# Designing a minibinder against LrpC

The target is the bacterial HTH-type transcriptional regulator LrpC.

Target sequence: MANRRIRPERTYEPKGIDALDLRILTELQDDARVSFAELGRRVALSAPAVADRVQRLEESGVITGYRAEVDPRALGFPVTVMVRIRPAVRELQRISKIAQEVPQIVECYRMTGDDCFYFTMHLRAVDELEPILDLFTPYGHTTTSLIHTAPVPRRPLPLD

Starting binder sequence: GRRIVLESADGERAEMVLRLLSERSISFTARLPNRILEVHATDAPPERMAELVDFSLEYARIMVARLERQGYRVISDER

Every structure and every effect on binding described here is computed, and none is measured by experiment.

## 1. A41V and E58R

Is the A41V, E58R variant worse at binding than the starting design, our first reference?

Prediction: No, they're comparable, and the reference stays.

On the binder's helix, R58 still rests against target V126 and adds a salt bridge to target D127. On its fourth strand, V41 meets target H148 as alanine does. An attractive new charge pair need not improve a design.

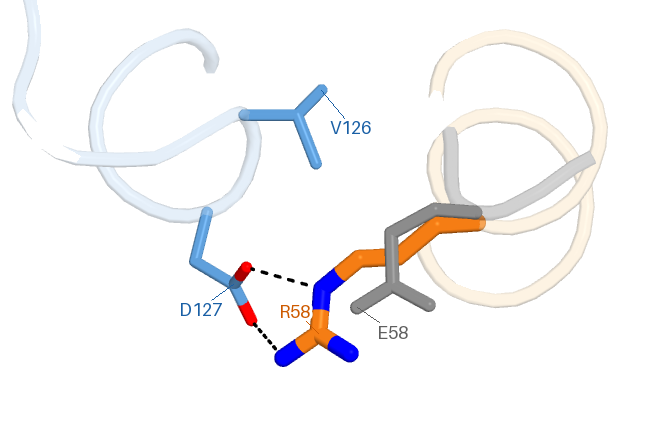
E58R beside target V126 and D127, with the old side chain gray, the new one orange and target residues blue. These views use one predicted model apiece and draw its polar contacts as dashes; the text goes by what most predictions agree on, which may be fewer bonds.

## 2. I36T and A44P

Compare the I36T, A44P variant with the reference: which binds more tightly?

Prediction: The variant, which becomes the reference.

Binder position 36 pairs its backbone with target strand residues T142 and T144. Threonine keeps that pairing and isoleucine's strand-friendly branching, while trading packing against target H141 for hydrogen bonds. Binder P44 only grazes target H148 but may stiffen its loop, and neighboring P45 now meets target T149. Either mutation could be responsible.

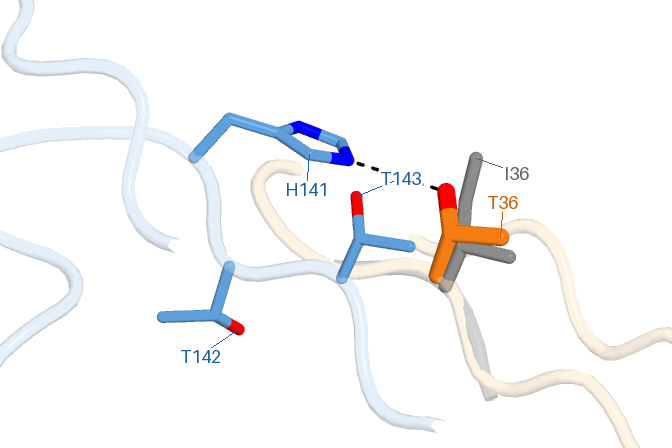
I36T with target H141, T142 and T143.

## 3. R35Y and R66V

Do R35Y and R66V weaken or strengthen the association with the target?

Prediction: They weaken it greatly.

Binder R35, on the strand, forms salt bridges with E130 and D134 of a target helix, and binder R66 also pairs with that aspartate. Tyrosine and valine offer only packing here. Removing so much positive charge opposite an acidic patch may explain the loss.

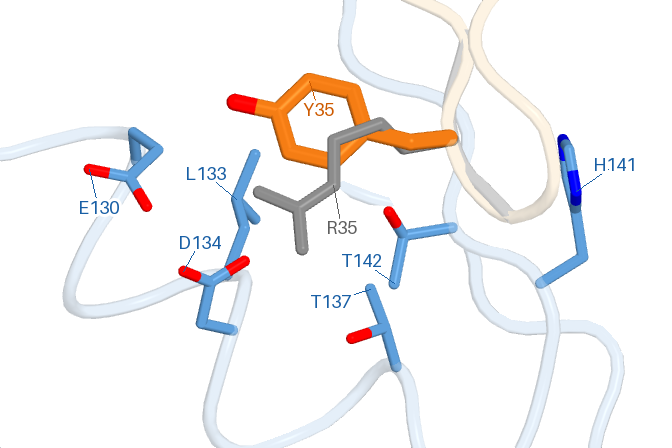
R35Y with target E130, L133, D134 and T137.

## 4. Y59E and I62L

Which direction does binding move with Y59E and I62L?

Prediction: Sharply downward.

Y59 of the binder's helix lies across target V126 and L129 and hydrogen-bonds to target E130. Glutamate loses the leucine contact and the hydrogen bond, and sets one acid against another. Binder L62 keeps its contact with target D127, so Y59E is the likelier cause.

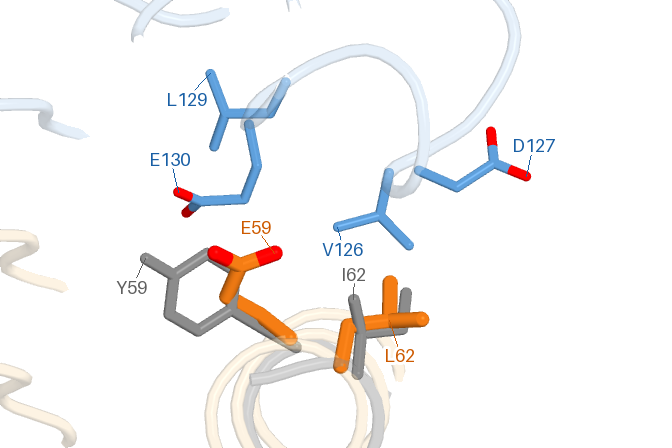
Y59E and I62L with target V126, D127, L129 and E130.

## 5. R35L and P45D

How do R35L and P45D look for binding?

Prediction: Poor; binding deteriorates.

Binder L35 sits against target L133 and T137 but cannot make arginine's salt bridges or side-chain hydrogen bond. In the binder's loop, D45 gives up proline's contact with target T149. Each mutation removes something, and we cannot divide the cost.

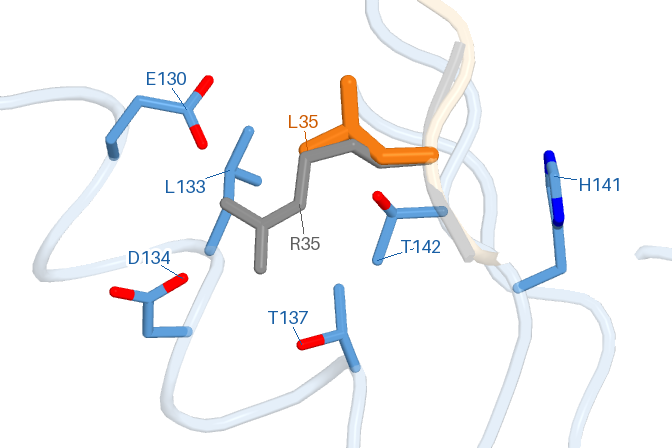
R35L with target E130, L133, D134 and T137.

## 6. R35K and A41K

Is the R35K, A41K variant worse at binding than the reference?

Prediction: Yes, worse.

Binder K35 preserves the salt bridges to target E130 and D134 but loses the hydrogen bond to target T137. Binder K41 reaches target H148, while binder P45 leaves target T149. Keeping the charge at position 35 does not suffice to protect this variant.

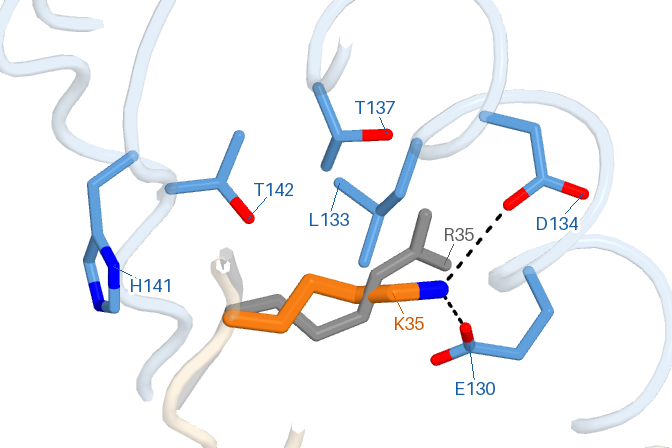
R35K with target E130, D134 and T137.

## 7. A41Q and E51Y

Which binds more tightly, the A41Q, E51Y variant or the reference?

Prediction: The reference, by a wide margin.

E51 of the binder's helix forms a salt bridge with target R73. Tyrosine abandons it and merely brushes target P78, V79 and L146. Binder Q41 gains a hydrogen bond to target H148, which apparently cannot make up for the missing charge pair.

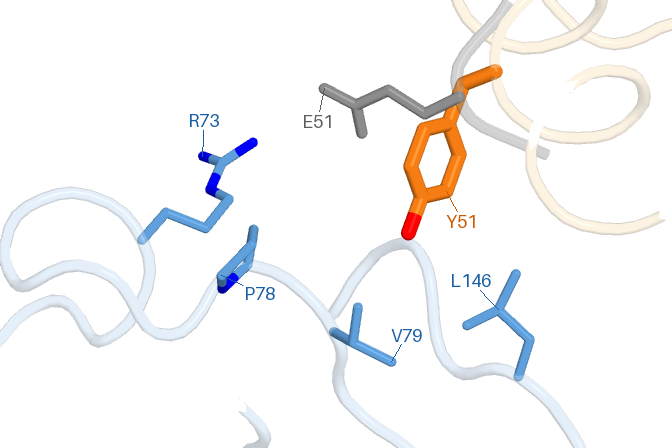
E51Y with target R73, P78, V79 and L146.

## 8. N34L and L52R

Does the N34L, L52R variant weaken or strengthen the association?

Prediction: It weakens it severely.

In the binder's loop, L34 retains asparagine's contacts with target T137 and T142. On its helix, R52 still lies against target L146 and H148, even hydrogen-bonding to the histidine, but brings positive charge near target R73. Repulsion where a neutral leucine sat is a plausible cause.

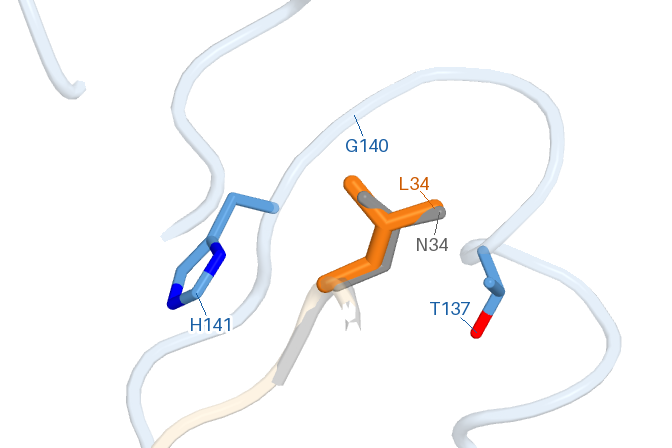
N34L with target T137, G140 and H141.

## 9. L32Q and M63G

Which way does binding move with L32Q and M63G?

Prediction: Nowhere; it stays about flat, and the reference stands.

Binder position 32, on the third strand, hardly reaches the target as either residue. On the helix, G63 loses methionine's packing against target E130, while binder R66 picks up a salt bridge to that glutamate. The packing may be dispensable, or the bridge may compensate.

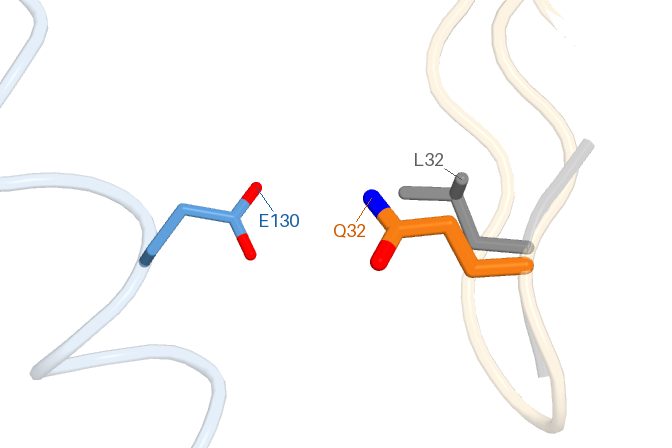
L32Q with target E130.

## 10. L37E and E38D

What is the outlook for binding with L37E and E38D?

Prediction: Very poor; binding deteriorates badly.

In the reference, binder L37 rests on target T144 and binder E38 pairs with that residue's backbone. The variant cannot be placed reliably on the target, so there are no new contacts to read. Charging a hydrophobic position and adding aspartate, a poor strand former, may disrupt the pairing.

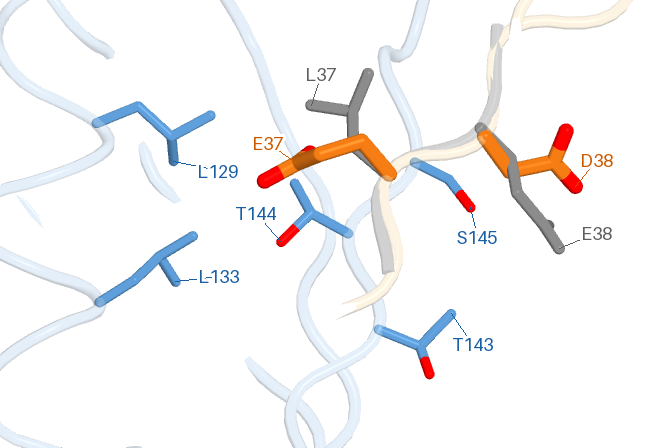
L37E and E38D with target L129, L133, T143, T144 and S145.

## 11. A41D and E51Y

Does the A41D, E51Y variant bind less well than the reference?

Prediction: Yes, it's worse.

As in variant 7, binder position 41 gains a hydrogen bond to target H148 while Y51 forfeits the salt bridge to target R73. The repetition casts suspicion on E51Y, although position 41 changes each time too.

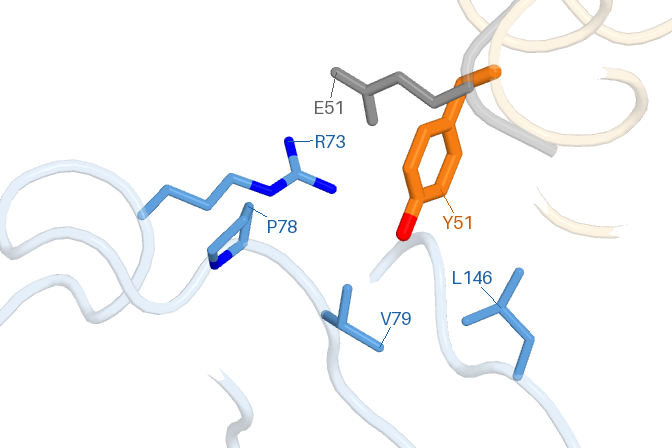
E51Y with target R73, P78, V79 and L146.

## 12. L37A and Y59F

Set the L37A, Y59F variant beside the reference: which holds the target more tightly?

Prediction: The reference does, by far.

Binder F59 still covers target V126 and L129 but, lacking the hydroxyl, no longer engages target E130. Binder A37 scarcely reaches target T144. Together with variant 10, this suggests that leucine's bulk matters at 37, though neither variant isolates it.

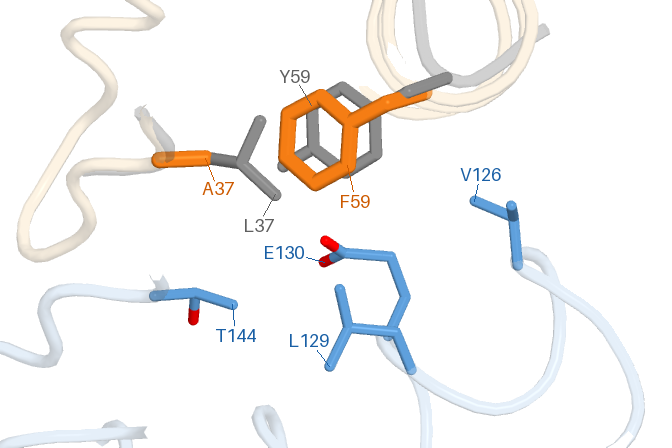
L37A and Y59F with target V126, L129, E130 and T144.

## 13. R35L and R48Q

Do R35L and R48Q loosen or tighten the association?

Prediction: They loosen it.

Binder L35 again drops the salt bridges to target E130 and D134. On the binder's helix, Q48 removes a like charge near target R73 and hydrogen-bonds to target H148, but loses arginine's packing against them. Any relief from repulsion seems outweighed by the losses.

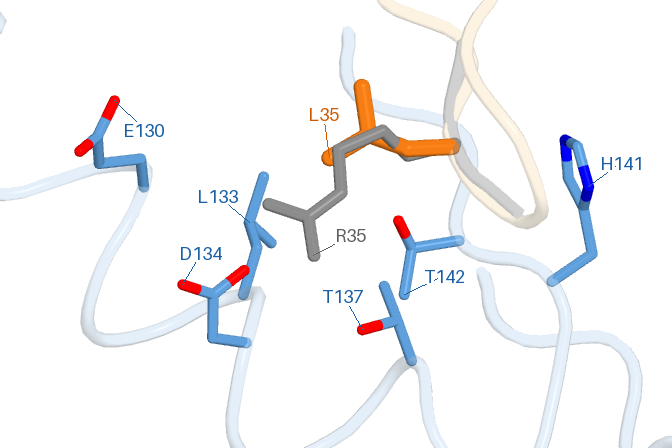
R35L with target E130, L133, D134 and T137.

## 14. N34D and Y72W

In which direction do N34D and Y72W take binding?

Prediction: Upward, and this variant becomes the reference.

Binder D34 keeps the same contacts with target T137 and T142, and the backbone of neighboring P33 gains a hydrogen bond to target H141. Binder loop position 72 has no lasting target contact before or after. A subtle loop adjustment may help, but the mutated residues' own contacts do not explain the gain.

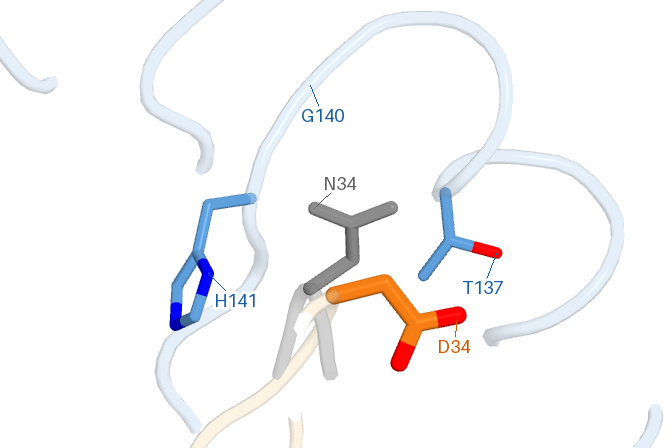
N34D with target T137, G140 and H141.

## 15. A41G and L52M

How does the A41G, L52M variant look for binding?

Prediction: Unremarkable, with binding about unchanged, so we keep the reference.

Binder G41 gives up only a glancing contact with target H148. Binder M52 nestles against target L146 and H148 as leucine does. Compared with the arginine of variant 8, this suggests that position 52 prefers an uncharged, hydrophobic side chain.

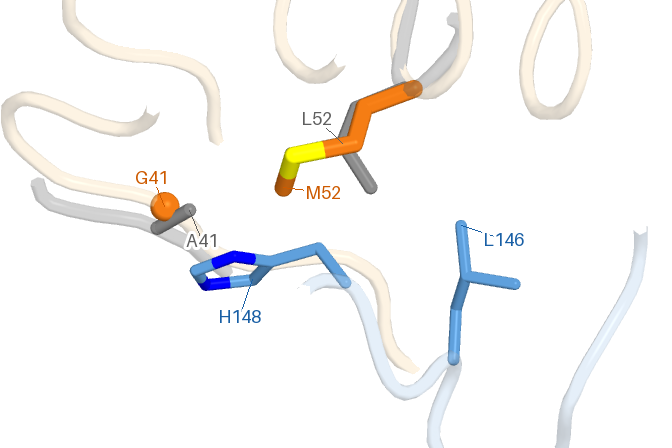
L52M and A41G with target L146 and H148.

## 16. D34N and I62D

Is the D34N, I62D variant a weaker binder than the reference?

Prediction: Yes, weaker.

With asparagine back at binder position 34, the hydrogen bond from P33 to target H141 disappears. On the binder's helix, the short, charged D62 largely withdraws from target V126 and D127, where isoleucine packs. The result fits a benefit from D34, but I62D could equally account for it.

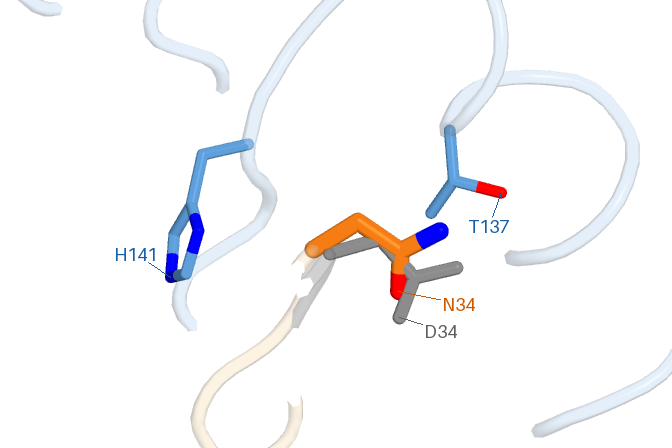
D34N with target T137 and H141.

## 17. R35M and Y59M

Do R35M and Y59M weaken or strengthen the association?

Prediction: They do neither, and the reference remains.

Binder M35 keeps the packing against target L133 and T137, and M59 keeps that against target V126 and L129, but their predecessors' salt bridges and hydrogen bonds vanish. Meanwhile, binder E38 gains hydrogen bonds to target S145 and L146. Flexible hydrophobic side chains and longer strand pairing may compensate, so those polar contacts appear replaceable.

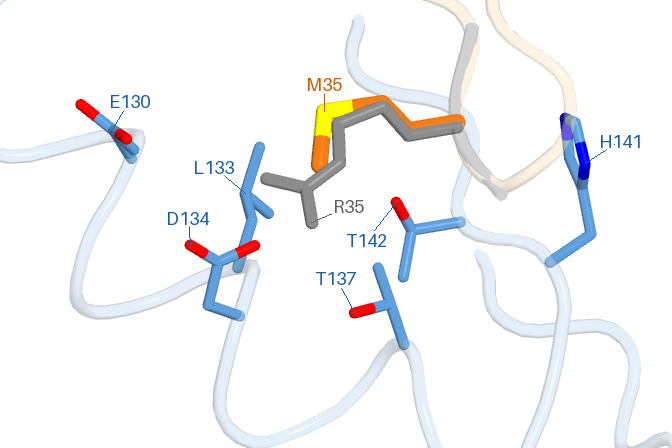
R35M with target E130, L133, D134 and T137.

## 18. F55W and I62L

Where does binding go with F55W and I62L?

Prediction: Nowhere much, and neither mutation is kept.

On the binder's helix, W55 adds target P78 to phenylalanine's contacts with target V79, V126 and L146. Binder L62 keeps target D127 but loses V126, and binder E38 gains a salt bridge to target R84. This hydrophobic patch seems to accept a larger ring, with no net benefit in this pairing.

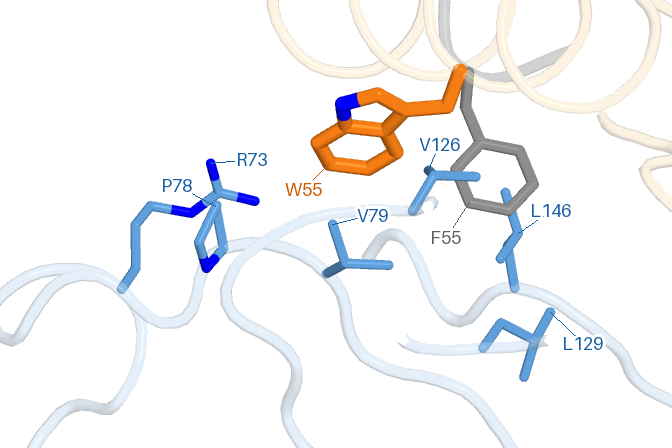
F55W with target P78, V79, V126 and L146.

## What LrpC wants from a binder

The best design is variant 14, which carries N34D, I36T, A44P and Y72W. It is predicted to bind far better than the start, with a confidently modelled interface.

Final binder sequence: GRRIVLESADGERAEMVLRLLSERSISFTARLPDRTLEVHATDPPPERMAELVDFSLEYARIMVARLERQGWRVISDER

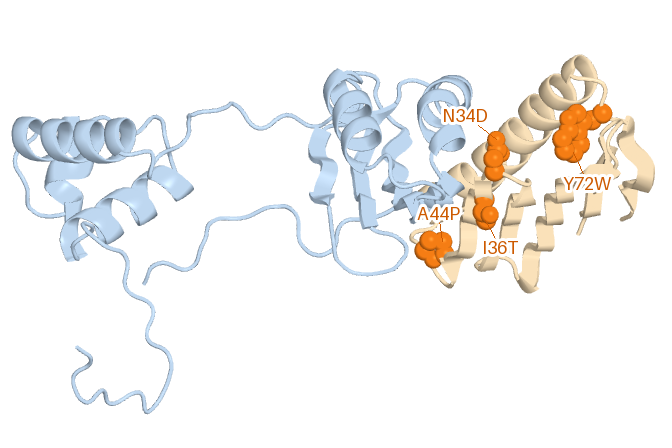
The final complex, with the target pale blue, the binder pale orange and side chains that differ from the start as orange spheres.

The predictions favor a binder whose residues 34 to 38 pair their backbone with target T142 and T144, with leucine at 37 and a small, branched hydrogen-bonding residue at 36 facing target H141. The gains come in pairs, T36 with P44 and D34 with W72, so none earns sole credit.

On the binder's helix, they favor hydrophobic side chains at 52, 55, 59 and 62, covering target V79, V126, L129 and L146, and glutamate at 51 opposite target R73. Binder R35 and R66 suit the acidic patch of target E130 and D134, although methionines at 35 and 59 together do about as well as arginine and tyrosine.

Judging from paired mutations, the predictions argue against acids at binder positions 37, 59 and 62, positive charge at 52, tyrosine at 51, shrinking L37, and removing R35 and R66 together.